The target was the ester cyclase from Nitrolancea hollandica Lb.

Target sequence: MSVEANMAIIQRRYQDLNRHDLDAAMTLLAPNFVFYAPGATEVTDASGWRRFFTMYYRAFPDLRFIEDQAFASGNNVALRWTAHGTQLNEFLSVPPTGKQITTLGIALFHIEGDKIAAEWLEFDQLGLVQQLGVILVRGRLASS

Starting minibinder: NKKVKKIIKGFDVLIEILEEYKKENGDSEEAEAILKAVKKLKKKFKRKVKKDPNDLDIFLEFEIIVNIAAQMVIKLILQ

In silico complex, binder last:
């Protein structure tokens, strides 16, 4: 679709994510959707995408995204985003800390028709865990 | 199961690297802390997978945990 239409799909995606409405967000995914999660060596699908975001929403019930900067060309949209959240439940074997996190990330989207056909998501997962006060280069890994 | 073996292999490689690092570099508070945490996480993974071998969330979580642990080990070695 047009650049404007493709960018509107991504704006709607983050509106759905900021309502924590994964059912609504999943309606924007193509039937052949592939998800490249951070650091992944294998792709997953819409169900894997749902499990990924469910894990984050459970740990950070107030998780919210800010769309910082978007670039679109043809049927591809790149987005630089910021996420904020508070760790209120267990996350990756880290007990609840009550700490607030801010993480910066990038996502690339490929659009087919009016649907997201592929998503490449990257952010610093180690840096996120370090904000929980648990893992430092000179400190200890989180032990529960 | 293939996912179980992959995750266990990931932990075992990191443990071996950390033990070799300690032999070559002497006692390091940082290396010992990371090694203890990695061993504890490996044990936790084994318990969780034994209790619920079909829980895909366990594999999602522990694949991420192994990746983060690997990044930590790399940072230790390069400092």

All structures and binding effects here were predicted by a model, and experiments might show otherwise.

## Mutant 1

Engagement of the target by the K44Y mutant was predicted to wane sharply. K44, on the binder's second helix, had formed a salt bridge with target E90 and a hydrogen bond with target S93. With tyrosine there, no reliable complex emerged, probably because a bulky, neutral ring could not replace the charged amine. The starting design remained the parent sequence.

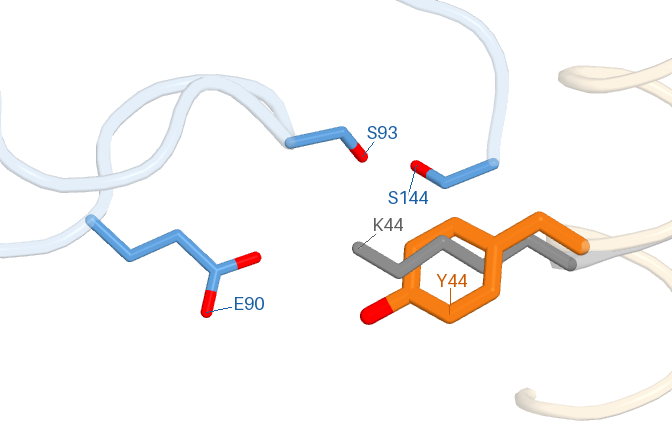
K44Y beside target E90, S93 and S144, with the old side chain gray, the new one orange and target residues blue. Dashes in these pictures mark polar contacts in a single prediction; a bond that most other predictions lack is treated as absent in the text.

## Mutant 2

When E30I, D52A and I68V were applied, modelled binding persisted about unchanged. On helix 3, V68 kept the isoleucine's contacts with target Q125 and L126 and added V129, suggesting that a smaller hydrophobic residue could serve there. Binder position 30 still only grazed the target, and loop position 52 stayed clear of it. None of the mutations was kept.

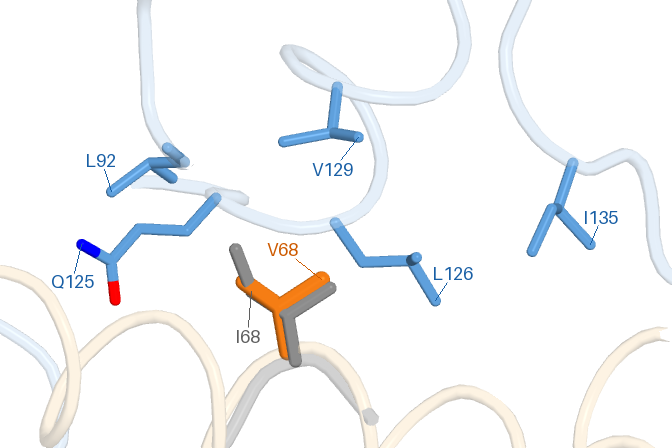
I68V among target L92, Q125, L126, V129 and I135.

## Mutant 3

Carrying K40A, L56E and L60G, the binder was expected to attach far less firmly. On helix 3, L56 had rested against target R51, and L60 against target R51, F52 and M55, while K40 had no steady partner. The mutant could not be placed with confidence and was discarded. L60G was the likeliest cause, though not isolated, since glycine removes the packing side chain and destabilizes helices.

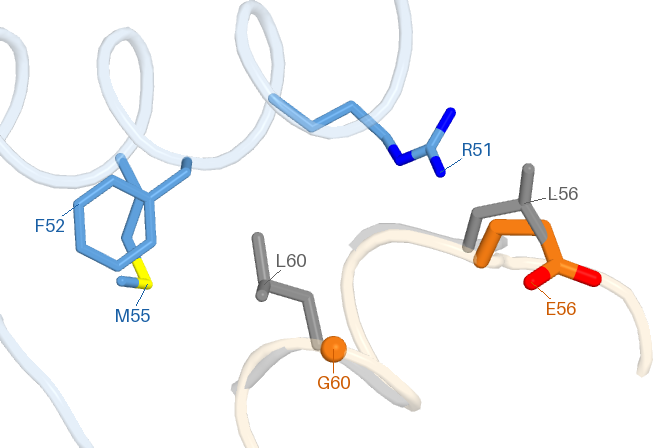
L60G and L56E near target R51, F52 and M55.

## Mutant 4

With A37L, predicted engagement of the target intensified. The helix 2 alanine had lain against target L141, whereas the leucine merely brushed target S144. Elsewhere, binder E30 gained packing against target V137, and binder I64 against target F52, so the benefit may have come from a subtle reseating of the helices. This mutant became the parent sequence.

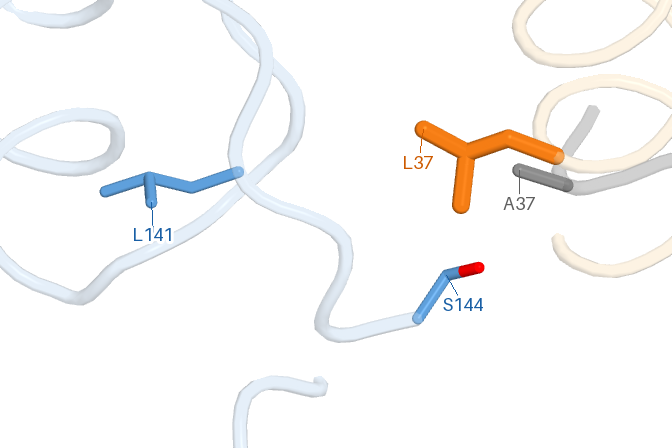
A37L with target L141 and S144.

## Mutant 5

When K6L, E30K and E61F were introduced, computed binding weakened greatly. Binder K6, on helix 1, had formed a salt bridge with target E42, and binder E30 had met target V137. On helix 3, E61 had leaned on target L92 and hydrogen-bonded to the backbone of target S93. Leucine and phenylalanine could not supply those polar links, which might explain why no credible complex formed. The parent sequence stood.

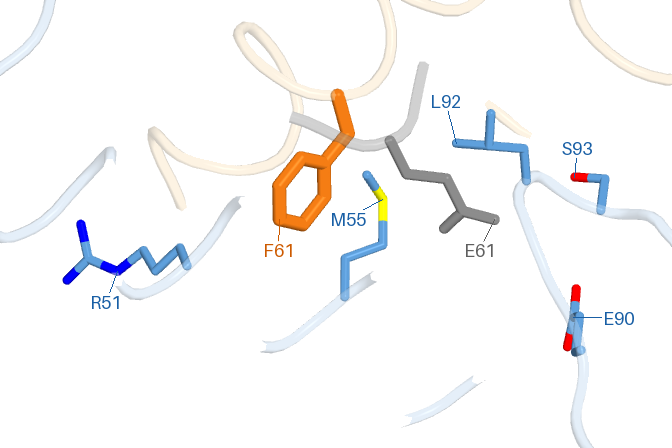
E61F with target R51, M55, E90, L92 and S93.

## Mutant 6

Carrying V13I, S28N and E30T, the binder was predicted to attach about as firmly as before. Its positions 13, on helix 1, and 28, in a loop, lay off the interface. T30 gave up the glutamate's packing against target V137 and only skimmed target L136, so that packing appeared dispensable. The mutations were not retained.

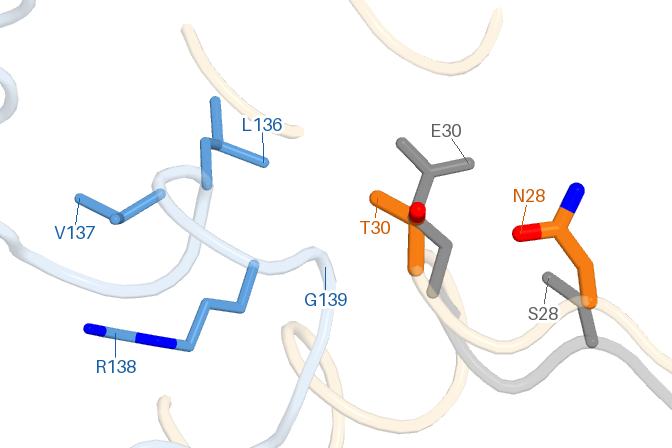
E30T and S28N with target L136, V137, R138 and G139.

## Mutant 7

Engagement by the L41W mutant waned in the prediction. The helix 2 leucine had just reached target S93, and the much larger tryptophan made only glancing contact with target L92 and S93. Binder M72 even gained packing against target L136, so the contacts did not explain the decline. L41 was kept.

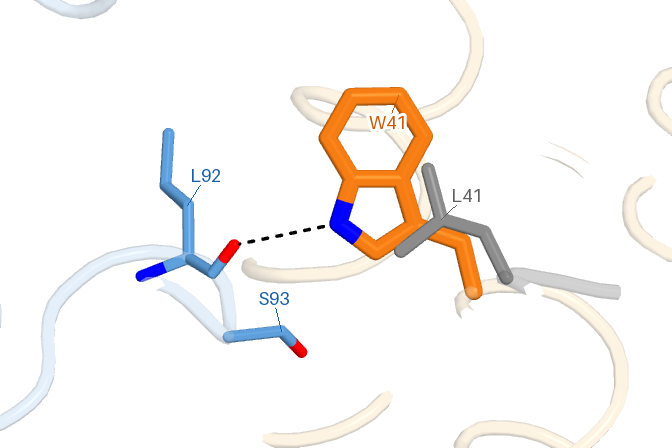
L41W beside target L92 and S93.

## Mutant 8

When E30Y, E61R and L76M were applied, binding was expected to weaken severely. Binder E30 had packed against target V137, which binder L76 scarcely reached, and the mutant had no dependable bound arrangement. Arginine might have seemed a better neighbor for the acidic target E90 than binder E61 was, but its side chain could not accept a hydrogen bond from the target's S93 backbone. That loss was a plausible cause shared with mutant 5, although neither tested it alone. The set was dropped.

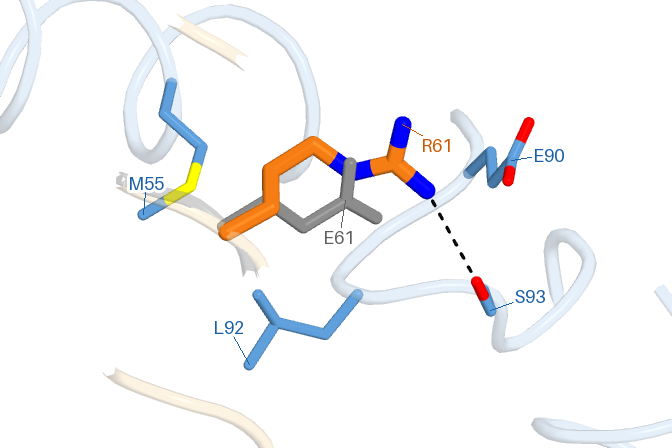
E61R near target M55, E90, L92 and S93.

## Mutant 9

Carrying E30T, N67D and A69L, the binder attached more firmly in the model. T30 had less contact with target V137 than the glutamate had. On helix 3, D67 brushed target G39 and Q125 just as the asparagine had, and position 69 made no steady contact. These contacts left the gain unexplained, although E30T's presence in neutral mutant 6 hinted at a role for the other two. All three entered the parent sequence.

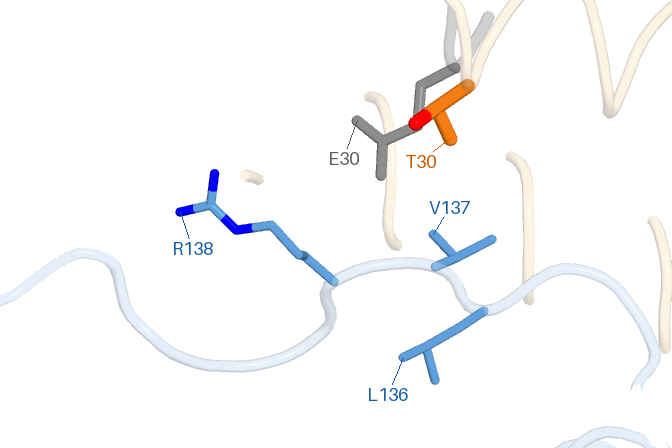
E30T beside target L136, V137 and R138.

## Mutant 10

With I64N, I65Y and Q79D, predicted engagement fell steeply. On helix 3, I64 had nestled among target F52, M55 and L92, and I65 had also met L92, while the binder's terminal Q79 only grazed target R138. A polar asparagine probably suited this hydrophobic patch poorly, and tyrosine may have crowded it. No convincing complex resulted, and the mutant was set aside.

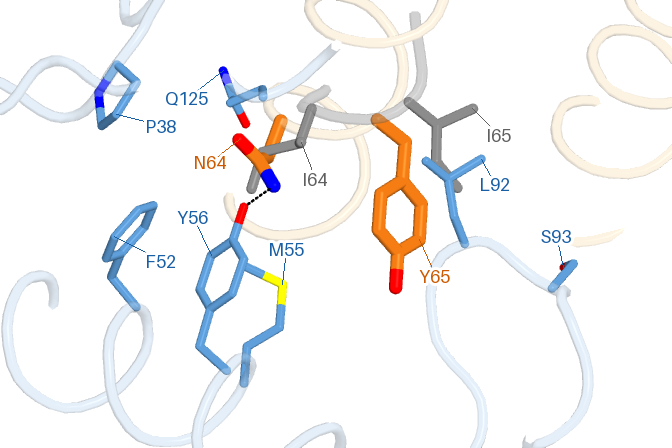
I64N and I65Y with target residues including F52, M55 and L92.

## Mutant 11

When L56K, I77K and L78A were applied, modelled binding strengthened. K56 still lay against target R51, presumably through the hydrocarbon part of its side chain, although this brought two positive charges close. Binder positions 77 and 78, at the end of helix 3, had no steady target contact, and binder M72 lost its packing against target V137. The contacts thus gave no clear reason for the improvement. The three mutations were carried forward together.

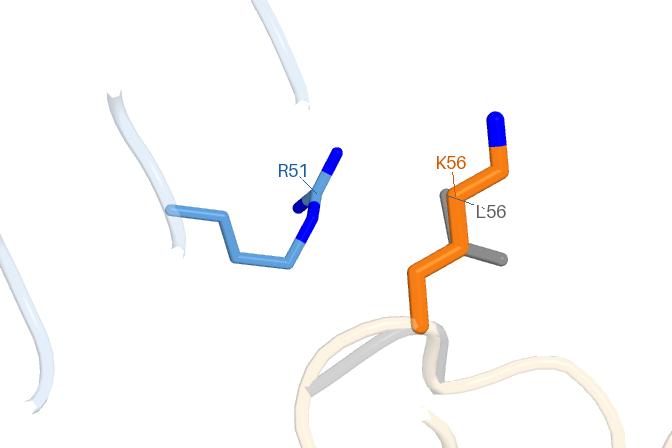
L56K beside target R51.

## Mutant 12

Carrying D12N, L14V and V49T, the binder was expected to hold with roughly equal firmness. The first two positions lay on helix 1 and the third on helix 2, and none engaged the target steadily before or after mutation. The parent sequence was left as it was.

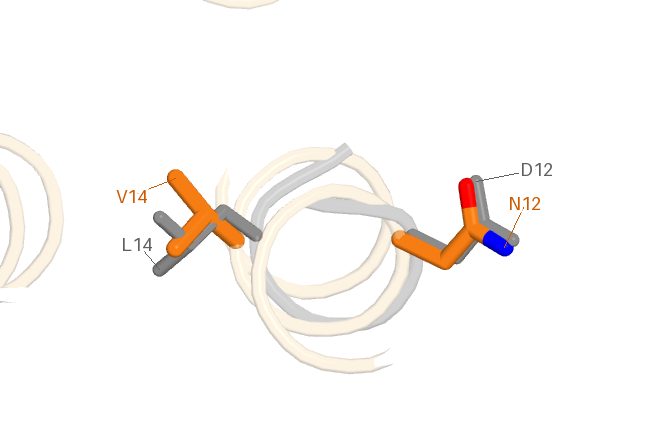
D12N and L14V, with no target residue close enough to draw.

## Mutant 13

With T30E, K56P and K75Q, computed engagement waned. On helix 3, K75 had lain against target L126 and V137, whereas the shorter glutamine only skimmed target L126 and Q130. P56 still met target R51 and removed the like charge, but proline may have strained the helix. Either change could have outweighed the packing gained by binder E30 on target V137 and binder L37 on target I135. None was adopted.

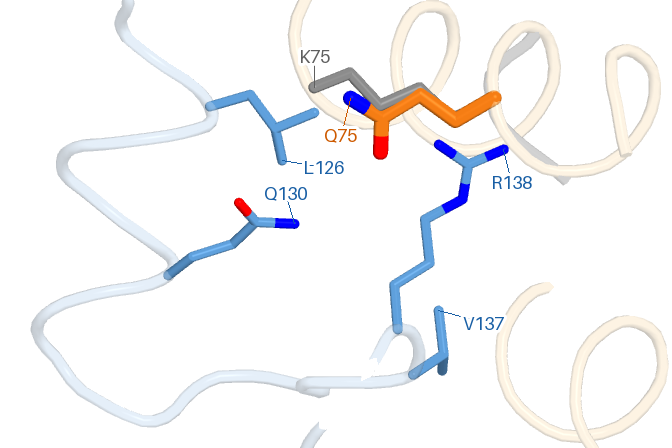
K75Q with target L126, Q130, V137 and R138.

## Mutant 14

When A33V, L41G and L60T were introduced, predicted binding weakened greatly. The binder shifted, and its T60 met target T44 instead of R51, F52 and M55. On helix 2, residue 33 moved from target I135 to V134, while residue 41 still grazed target S93. Binder I68 lost target V129, although binder M72 gained target I135. Threonine was probably too small and polar to replace L60, and glycine may also have loosened helix 2. The mutant was discarded.

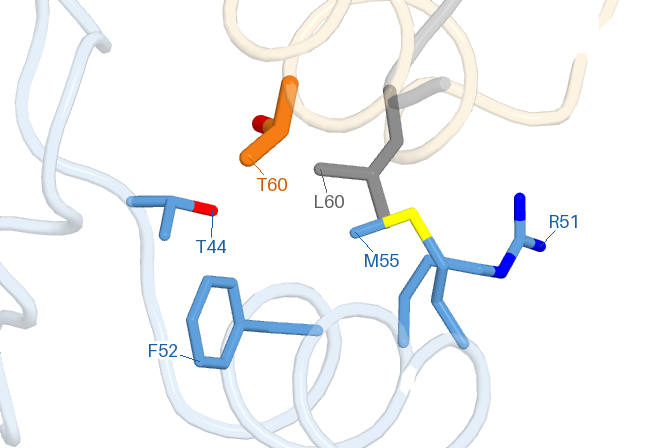
L60T with target T44, R51, F52 and M55.

## Mutant 15

Carrying L60W, D67L and M72V, the binder was predicted to attach far more loosely. These helix 3 mutations replaced the leucine facing target R51, F52 and M55, the aspartate near target G39 and Q125, and the methionine against target L126. No trustworthy placement remained. Tryptophan may have been too large for the site, though the other mutations could have contributed. The parent sequence was retained.

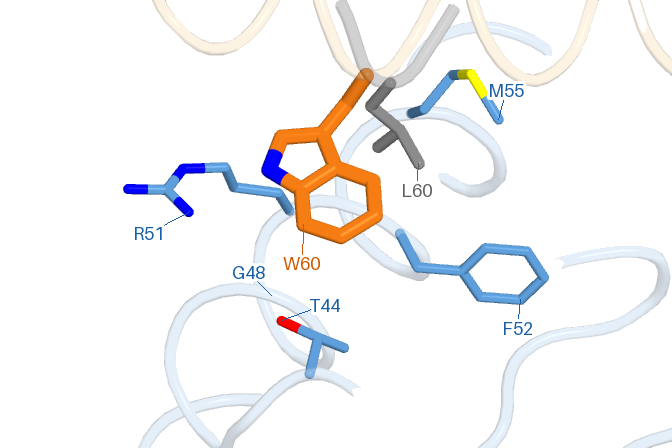
L60W with target T44, G48, R51, F52 and M55.

## Mutant 16

With T30S, L37I and I68N, modelled engagement dropped sharply. Binder N68 still met target L126 and gained a hydrogen bond to its backbone, but lost the packing against target Q125 and V129. Binder I64 also lost target F52, and binder K75 lost target V137, although some new packing arose elsewhere. The binder's positions 30 and 37 remained peripheral. Since valine had been tolerated at position 68, lost hydrophobicity seemed a likelier cause than reduced size. The mutations were rejected.

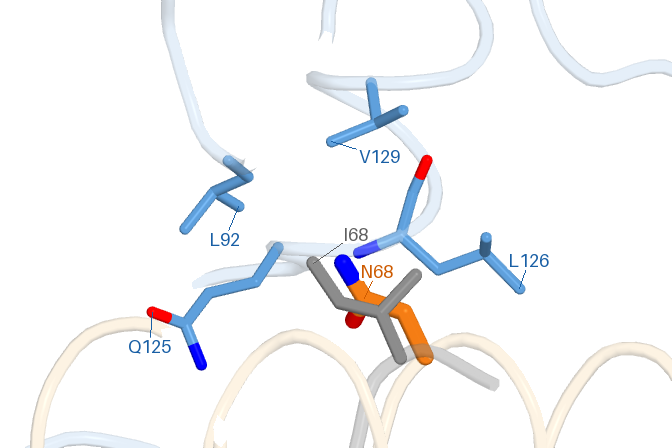
I68N among target L92, Q125, L126 and V129.

## Mutant 17

When D12N was applied alone, binding was expected to persist essentially unchanged. Neither residue at this helix 1 position contacted the target steadily, so the negative charge appeared unimportant. D12 was kept.

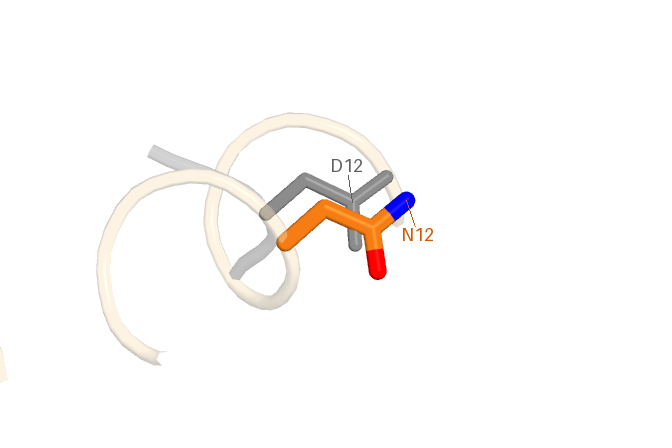
D12N, with no target residue near enough to show.

## Mutant 18

Carrying only L14V, the binder attached with similar firmness in the prediction. Shortening this helix 1 side chain neither made nor broke a steady target contact, in agreement with mutant 12. The mutation was not carried forward.

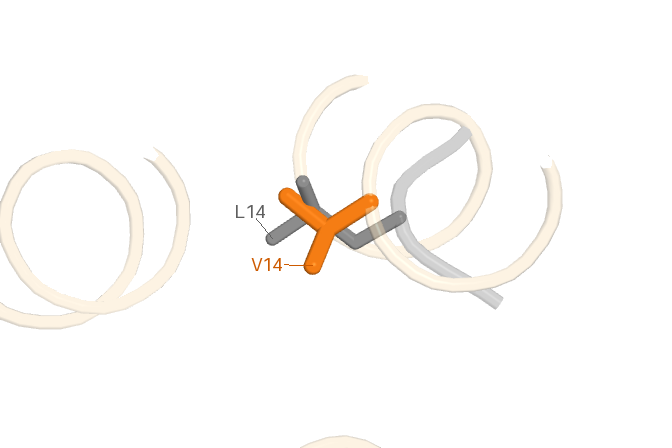
L14V, with no target residue within drawing range.

## Mutant 19

Predicted engagement by the V4I mutant stayed about the same. Isoleucine added one carbon near the start of helix 1, where neither side chain had a lasting partner on the target. The parent sequence was unchanged.

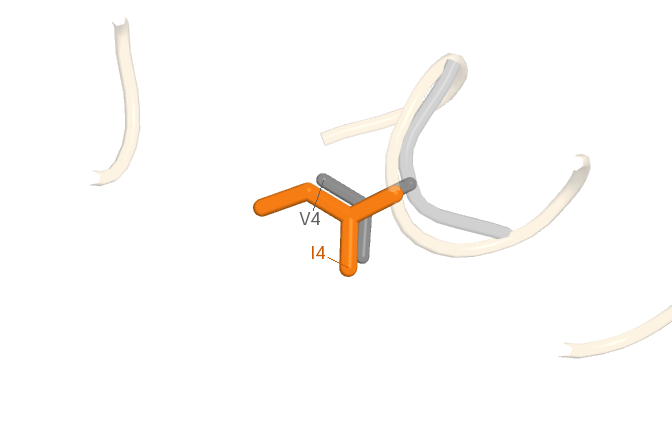
V4I, with no target residue close enough to appear.

## The resulting design

Mutant 11 was the best overall, with far better predicted binding than the starting design and a confidently modelled interface. It carried E30T, A37L, L56K, N67D, A69L, I77K and L78A.

Final sequence: NKKVKKIIKGFDVLIEILEEYKKENGDSETAEAILKLVKKLKKKFKRKVKKDPNDKDIFLEFEIIVDILAQMVIKLKAQ

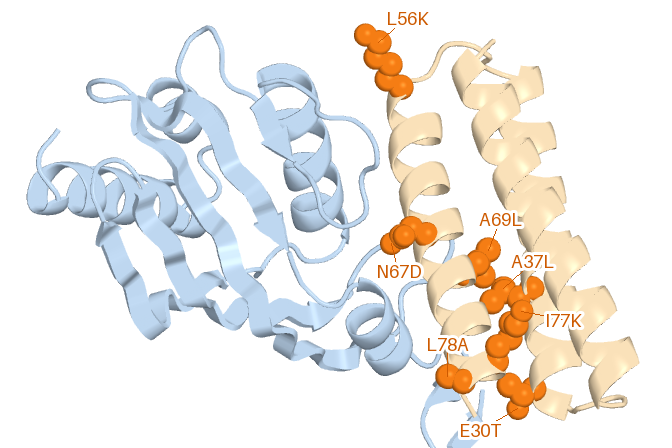
The final complex, with the target pale blue, the binder pale orange and side chains that differ from the start as orange spheres.

## What the target wanted

The predictions favored a hydrophobic face on binder helix 3, with medium-sized aliphatic side chains at its center. L60, I64 and I65 covered the target patch of F52, M55 and L92, while isoleucine or valine at position 68 met target Q125, L126 and V129. Binder Q71, M72 and a long K75 continued the packing around target L126, and A33 and I34 on helix 2 met target I135 and V137.

Around this face, the predictions favored keeping the polar links from binder K44 to target E90 and S93, from binder K6 to target T41 and E42, and from binder E61 to the target's S93 backbone. Of these, only K44 was tested alone.

The models argued against aromatic replacements at binder positions 41 and 44. Less certainly, because the mutations came in groups, they argued against replacing L60 or E61, or putting polar residues at 64 or 68. The predicted gains came from mutations at or beyond the rim of the interface that left its hydrophobic center and polar links intact.